# Nanobody designs against an HMA domain-containing protein

Target, an HMA domain-containing protein from the Telluria group (possibly one domain of it): MQTTVLNIVGMSDAEKAQAVAATLQAMAGVSAINITTTRGQAEIKYDGAVVSPQILADQLSRAGYPAQPEGASSGSCCGGCCGG

Starting nanobody, numbered sequentially along the chain: QVQLVESGGGSAQPGGSLRLSCAVSGSISGNFIRGWFRQAPGKQRELVARIYSSGGRTNYADSVKGRFTISRDNGWNTVYLQSNSLKPEDSAVYYCNVLMYDDETQTLQTYWGQGTQVTVSS

Co-folded model of the target and the binder:
């Protein structure tokens, strides 16, 4: 069981939050959802063998809620991997 | 704190009926969606039916339309799933669910029941 945070554009009220949550719950592999509308974020617990953060974000974007996984992966060189 | 208690599961014959109940304990307010999901062995959990607190809108999976009916009591303490014309394919663990938006904290959280087994056998 894994957790991801999605940043969701335009999710600022209860109706939009419910629509986002309902969309995600309809997807296989989604276990729990916690949405904070003041931050425009959805924290989602999911089964990584069934679904991925990319798939979740894509489905929300198709539903009219452009979404993007929060940049948790740090592939940049800023963290001390730059020559030393 | 919100607690969900399912009941009404059990065995049925093909073509039979069962009525599932999901009682909520604790505070439930504002906008919320009550729902039923199911999960058969070796399969992903799927939506069965849901009902919205605002406007009383309902939504059903295509596989159960015309056979299952979601309803609620006047106070939204209990939500029911009337399951008619049951098929062996309907055998699964049925989970009730709440999507509840708290206007004071501006957060939405999900709550799940423990599940109740429905078995349809010939």
């Amino acid at each position: 069981m894994q957790t991801t945070v999605l940043n969701i554009v335009g999710m600022s009220d209860a109706e939009k939050a419910q629509a986002v949550a309902a969309t995600l719950q309809a997807m296989a592999g989604v276990s729990a959802i916690n949405i904070t509308t003041t931050r425009g974020q959805a924290e989602i617990k999911y089964d990584g063998a069934v679904v991925s953060p990319q798939i979740l974000a894509d489905q929300l974007s198709r539903a009219g809620y452009p979404a993007q996984p929060e940049g948790a992966s740090s592939g940049s060189c800023c963290g001390g991997c730059c020559g030393g | 704190q919100v607690q969900l208690v399912e009941s009404g599961g059990g065995s049925a014959q093909p073509g039979g009926s069962l009525r599932l109940s999901c009682a909520v304990s604790g505070s439930i307010s504002g906008n919320f969606i009550r729902g039923w999901f199911r999960q058969a062995p070796g399969k992903q959990r799927e939506l069965v039916a849901r009902i919205y607190s605002s406007g009383g809108r309902t939504n059903y999976a295509d596989s159960v339309k015309g056979r299952f009916t979601i309803s609620r009591d006047n106070g939204w303490n209990t939500v029911y799933l009337q399951s008619n014309s049951l098929k062996p394919e309907d055998s699964a663990v049925y989970y009730c669910n709440v999507l509840m938006y708290d206007d004071e904290t501006q957060t939405l959280q999900t709550y799940w029941g423990q599940g109740t087994q429905v078995t349809v056998s010939s």

All structures and binding outcomes here were computed, and none was tested by experiment.

## Design 1: Thr110→Val

The starting nanobody served as the reference. Its Thr110, in CDR3, lay against the target's strand residue Ile33 and hydrogen-bonded to that residue's backbone through both main chain and side chain. Predicted binding was weaker with valine. Val110 only grazed target Gln25, and the binder's Thr107 and Trp112 also let go of the strand. Valine has threonine's shape without its hydroxyl, which had probably helped secure the pairing.

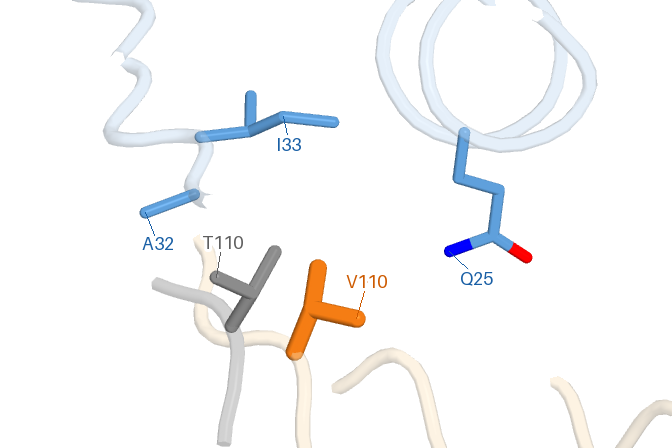
Thr110→Val beside target Gln25, Ala32 and Ile33, with the old side chain gray, the new one orange and target residues blue. Only one of the repeated predictions is pictured each time, with dashes for its possible hydrogen bonds; the discussion ignores those that don't recur across predictions.

## Design 2: Leu108→Glu

Leu108 in CDR3 nestled among the target's helix residues Ala17, Gln18 and Ala21 and paired its backbone with target Ile35. The mutation was expected to hurt badly. No reliable binding arrangement emerged, plausibly because a charge is costly to bury in this largely nonpolar site between helix and strand.

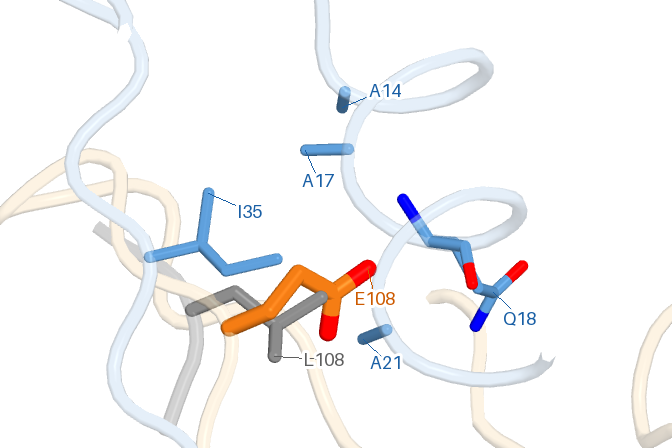
Leu108→Glu with target Ala14, Ala17, Gln18, Ala21 and Ile35.

## Design 3: Asn31→Thr/Tyr101→Ile

Asn31 in CDR1 hydrogen-bonded through its backbone to target Gln18. Tyr101 in CDR3 covered target Ala14, Ala17 and Thr37 and hydrogen-bonded to the last. Predicted binding was much weaker, and the complex could not be modelled with confidence. Losing the broad ring may have mattered, but the two mutations could not be separated.

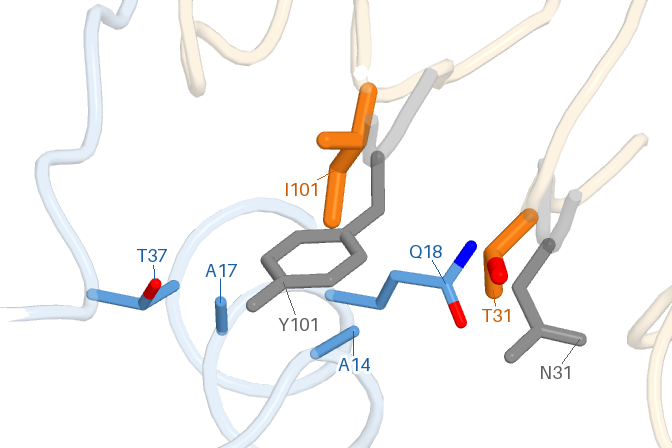
Asn31→Thr/Tyr101→Ile with target Ala14, Ala17, Gln18 and Thr37.

## Design 4: Gln106→Glu

Gln106 in CDR3 formed backbone hydrogen bonds with the target's loop residue Thr37 and leaned on Thr38. Predicted binding was essentially unchanged, and the reference stayed. Glutamate kept the same contacts, probably because it is similar in size and the bonds came from the main chain.

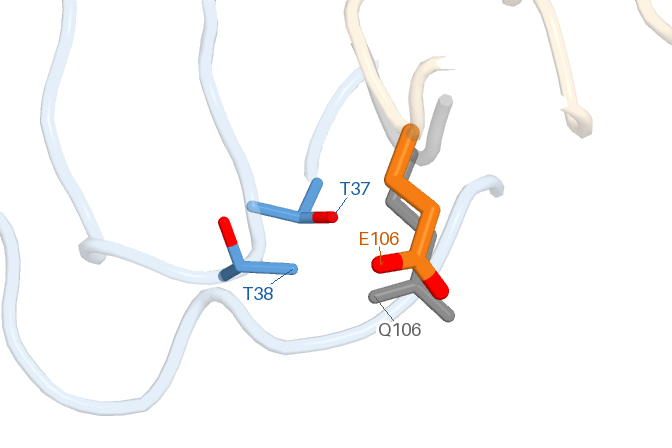
Gln106→Glu with target Thr37 and Thr38.

## Design 5: Asn31→Arg/Thr110→Met

Asn31 had its backbone bond to target Gln18, while Thr110 held target Ile33. Together the mutations were expected to help, and this design became the reference. Arg31 gave up the Gln18 bond and reached target Ala14. Met110 kept the backbone pairing and lay across both Ala32 and Ile33 of the target. Its added nonpolar contact may have offset the missing hydroxyl, although either mutation could have supplied the gain.

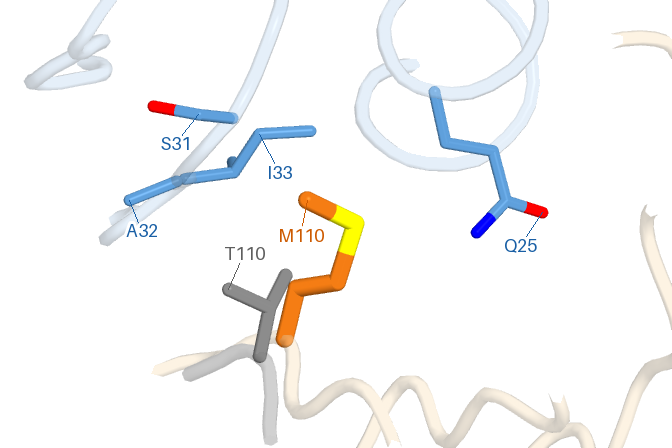
Thr110→Met with target Gln25, Ser31, Ala32 and Ile33.

## Design 6: Asn97→Trp/Leu108→Ser

Asn97 in CDR3 hydrogen-bonded to target Gln25, and Leu108 filled the space between the target's helix and Ile35. This pair made predicted binding far weaker and left the binder's placement uncertain. Serine may have left a cavity, as might be expected of so small a residue, and tryptophan may have crowded Gln25.

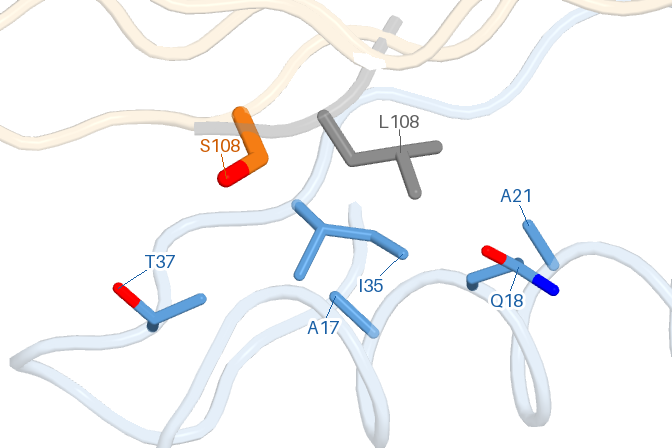
Leu108→Ser with target Ala17, Gln18, Ala21, Ile35 and Thr37.

## Design 7: Tyr101→Trp

Tyr101 rested on target Ala14, Ala17 and Thr37, with a hydrogen bond to Thr37. Predicted binding was stronger with tryptophan, which was carried into the new reference. Trp101 touched the same residues without the bond, suggesting that covering this small-residue patch mattered more than the hydroxyl. Arg31 also gained target Glu15 and Gln18, and Tyr52 reached Gln18, while Leu99 lost target Ala22 and Leu108 lost its packing against Ile35.

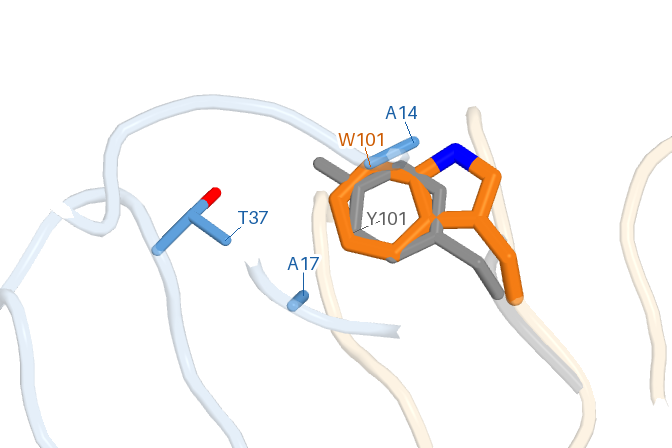
Tyr101→Trp with target Ala14, Ala17 and Thr37.

## Design 8: Asn97→Gln/Leu99→Arg

Asn97 bonded to target Gln25, and its CDR3 neighbor Leu99 sat against target Ala21 and Gln25. The design was expected to bind more weakly. Gln97 kept the bond, but Arg99 merely brushed target Gln18, and the binder moved, pulling Arg31 off the helix. A long, charged side chain probably suited the Ala21 surface poorly, though Gln97 may have contributed.

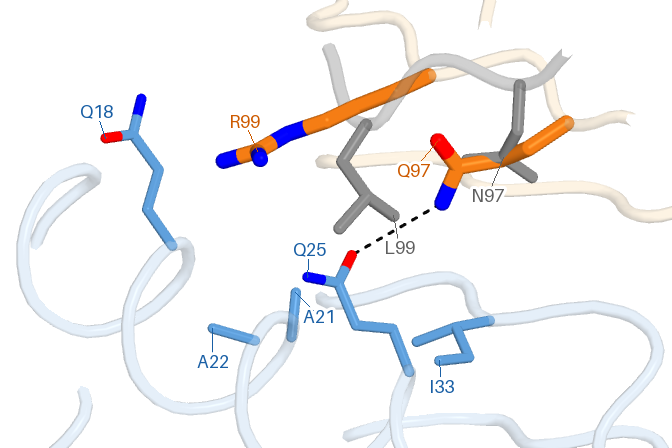
Asn97→Gln/Leu99→Arg with target Gln18, Ala21, Ala22, Gln25 and Ile33.

## Design 9: Phe32→Ser/Met110→Ile

Phe32 in CDR1 had only slight contact with target Gln18, whereas Met110 stretched along target Ser31, Ala32 and Ile33. Predicted binding fell sharply. Ile110 retained the backbone pairing but faced target Ala21, Gln25 and Ile33. Ser32 made no lasting contact, and Arg31 lost the helix. Phe32 may have supported CDR1, or branched isoleucine may have fitted less well than flexible methionine.

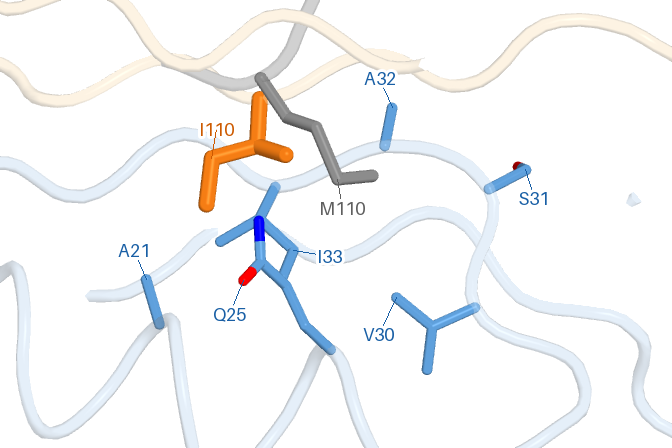
Met110→Ile with target Ala21, Gln25, Val30, Ser31, Ala32 and Ile33.

## Design 10: Arg31→Lys/Arg50→Tyr

Arg31 lay along target Ala14, Glu15 and Gln18. Arg50 in CDR2 touched target Ala22 and hydrogen-bonded to its backbone and to Gln25. Replacing both was expected to hurt greatly. Lys31 did not settle on the target, Tyr50 only skimmed Gln25, and the binder's Ile33 and Tyr52 lost Gln18. Arginine's reach and branched hydrogen-bond donors may have been missed at either position.

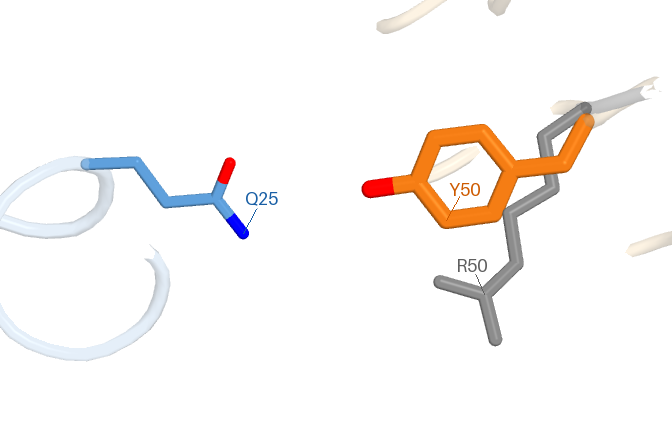
Arg50→Tyr with target Gln25, the previous binder overlaid on the new pose.

## Design 11: Tyr52→Arg/Leu99→Tyr

Tyr52 in CDR2 leaned on target Gln18, and Leu99 on target Ala21 and Gln25. Weaker binding was predicted. Arg52 found no stable partner, while Tyr99 hydrogen-bonded to Gln18 instead of covering leucine's site. The binder repositioned, gaining strand contacts through Tyr111 and Trp112 but losing those of Arg31. The new bonds apparently did not repay the lost helix packing.

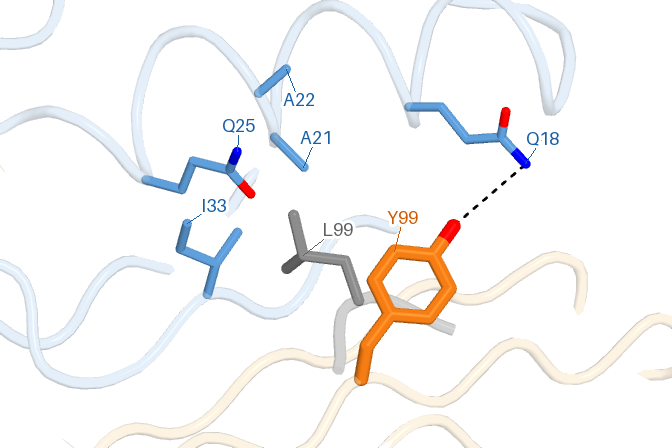
Leu99→Tyr with target Gln18, Ala21, Ala22, Gln25 and Ile33.

## Design 12: Tyr52→Asn/Leu99→Ser

These mutations again replaced Tyr52, next to target Gln18, and Leu99, over target Ala21 and Gln25. They were expected to hurt. Neither small polar residue held the target, and the binder slid so that framework Gln44 and Arg45 met target Ala26 while Arg31 disengaged. Every design that replaced Leu99 moved the binder, hinting that leucine helped seat it, although each carried a second mutation.

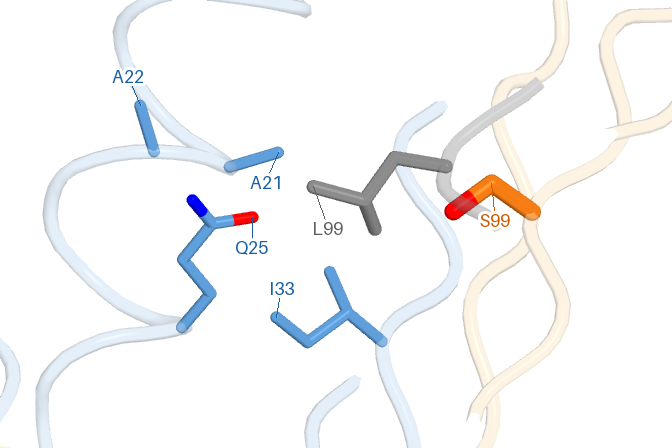
Leu99→Ser with target Ala21, Ala22, Gln25 and Ile33.

## Design 13: Arg31→Gly

Arg31 spanned target Ala14, Glu15 and Gln18. With glycine, predicted binding was weaker. Gly31 made no consistent contact, and the binder's Ile33 and Tyr52 left Gln18 as Phe32 moved onto it. This single mutation supported a role for arginine, perhaps through its reach and its charge near Glu15, though glycine may also have loosened the loop.

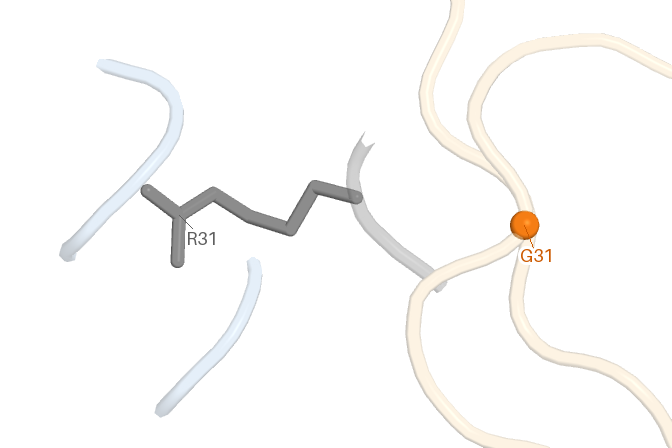
Arg31→Gly, with the previous binder overlaid on the new pose and no target residues drawn.

## Design 14: Ile33→Ala

The binder's Ile33, in CDR1, pressed against target Gln18. Shortening it was expected to hurt. Ala33 fell short of the target, Arg31 lost its contacts, and the binder shifted to bring Gln44 and Arg45 against target Ala26. Isoleucine's bulk probably steadied CDR1 on the helix.

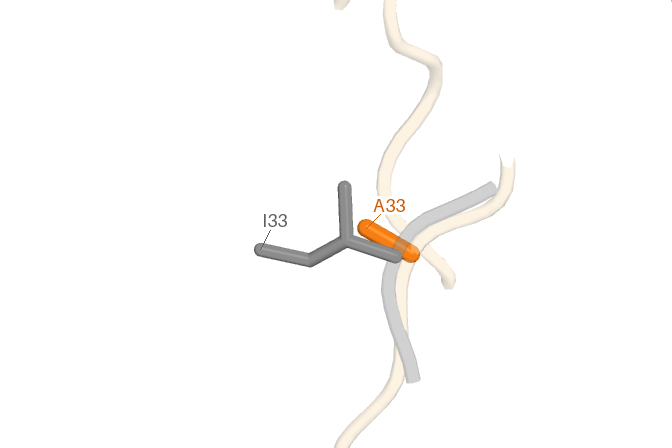
Ile33→Ala, with the previous binder overlaid on the new pose and no target residues drawn.

## Design 15: Tyr52→Trp/Glu104→Arg

Tyr52 touched target Gln18, while Glu104 in CDR3 had no persistent contact with the target. Predicted binding was stronger, and both mutations entered the reference. Trp52 only grazed Gln18 and Arg104 remained unengaged, so the contacts did not explain the gain or show which mutation produced it.

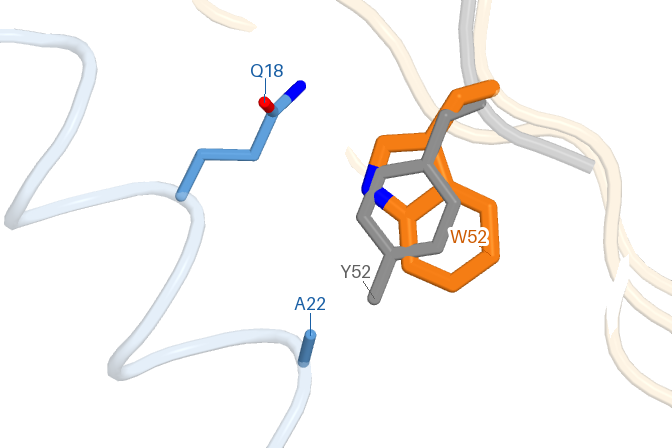
Tyr52→Trp with target Gln18 and Ala22.

## Design 16: Met110→Lys

Met110 now contacted target Gln25, Ala32 and Ile33 and still paired with the Ile33 backbone. Lysine made predicted binding much weaker, and no dependable complex was modelled. The side chains are similar in length, so the likely problem was a charge against the target's nonpolar strand residues.

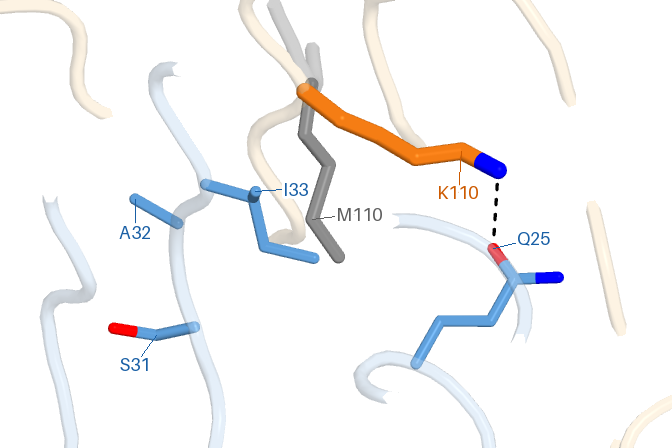
Met110→Lys with target Gln25, Ser31, Ala32 and Ile33.

## Design 17: Arg50→Val/Trp52→Leu

Arg50 hydrogen-bonded to target Gln25 and the Ala22 backbone, and Trp52 lightly touched target Gln18. A large loss of binding was predicted. Val50 scarcely reached Gln25, Leu52 made no steady contact, and Leu108 and Gln109 lost target Ala21 and Asn34, respectively. As in design 10, the loss of Arg50's bonds was a plausible cause, but the second mutation prevented a firm assignment.

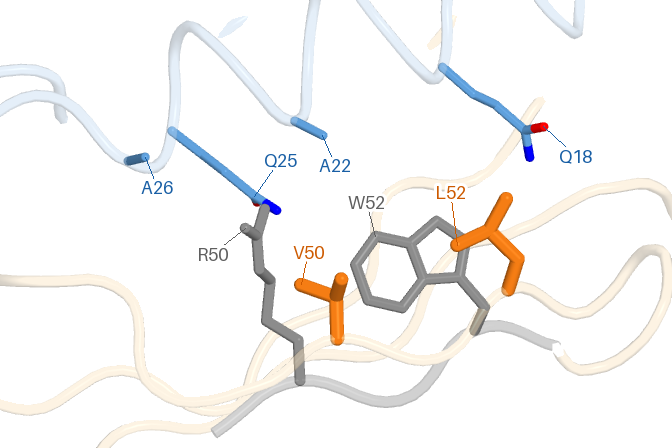
Arg50→Val/Trp52→Leu with target Gln18, Ala22, Gln25 and Ala26.

## The best design and what the target favors

Design 15 was the best overall, carrying Asn31→Arg/Tyr52→Trp/Tyr101→Trp/Glu104→Arg/Thr110→Met. Its interface was modelled with confidence, and its predicted binding was far stronger than that of the starting nanobody.

Final sequence: QVQLVESGGGSAQPGGSLRLSCAVSGSISGRFIRGWFRQAPGKQRELVARIWSSGGRTNYADSVKGRFTISRDNGWNTVYLQSNSLKPEDSAVYYCNVLMWDDRTQTLQMYWGQGTQVTVSS

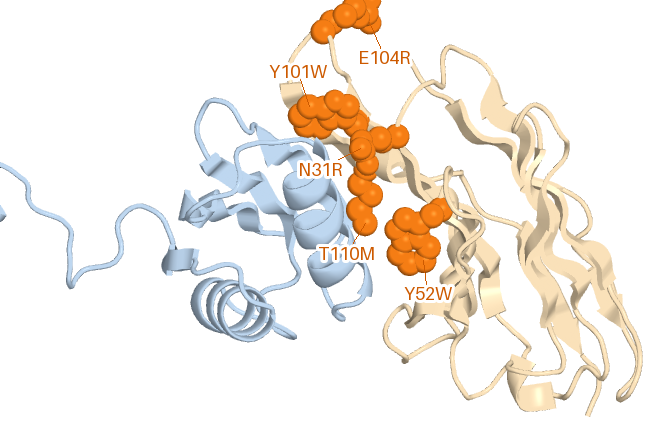
The final complex, with the target pale blue, the binder pale orange and side chains that differ from the start as orange spheres.

The predictions favored a CDR3 that paired with the target's strand and adjoining loop, through the backbones of binder residues 110, 108 and 106 with target Ile33, Ile35 and Thr37. They favored uncharged side chains beside that pairing: leucine at 108, against the helix, and methionine at 110, where threonine also held the strand. Position 106 accepted glutamine or glutamate.

Along the target's helix, the predictions favored a large aromatic at binder position 101 over Ala14 and Ala17, leucine at 99 over Ala21, isoleucine at 33 against Gln18, and arginine at 31 near Ala14 and Glu15. Target Gln25 was the main polar partner, bonded by the binder's Asn97 and Arg50, although neither was mutated alone. Trp52 and Arg104 were supported only as a pair.

The clearest things to avoid, on these predictions, were glutamate at 108, lysine or valine at 110, and trimming the side chain at 31 or 33. Designs that replaced Arg50, Leu99 or Phe32 also fared worse, always alongside another mutation.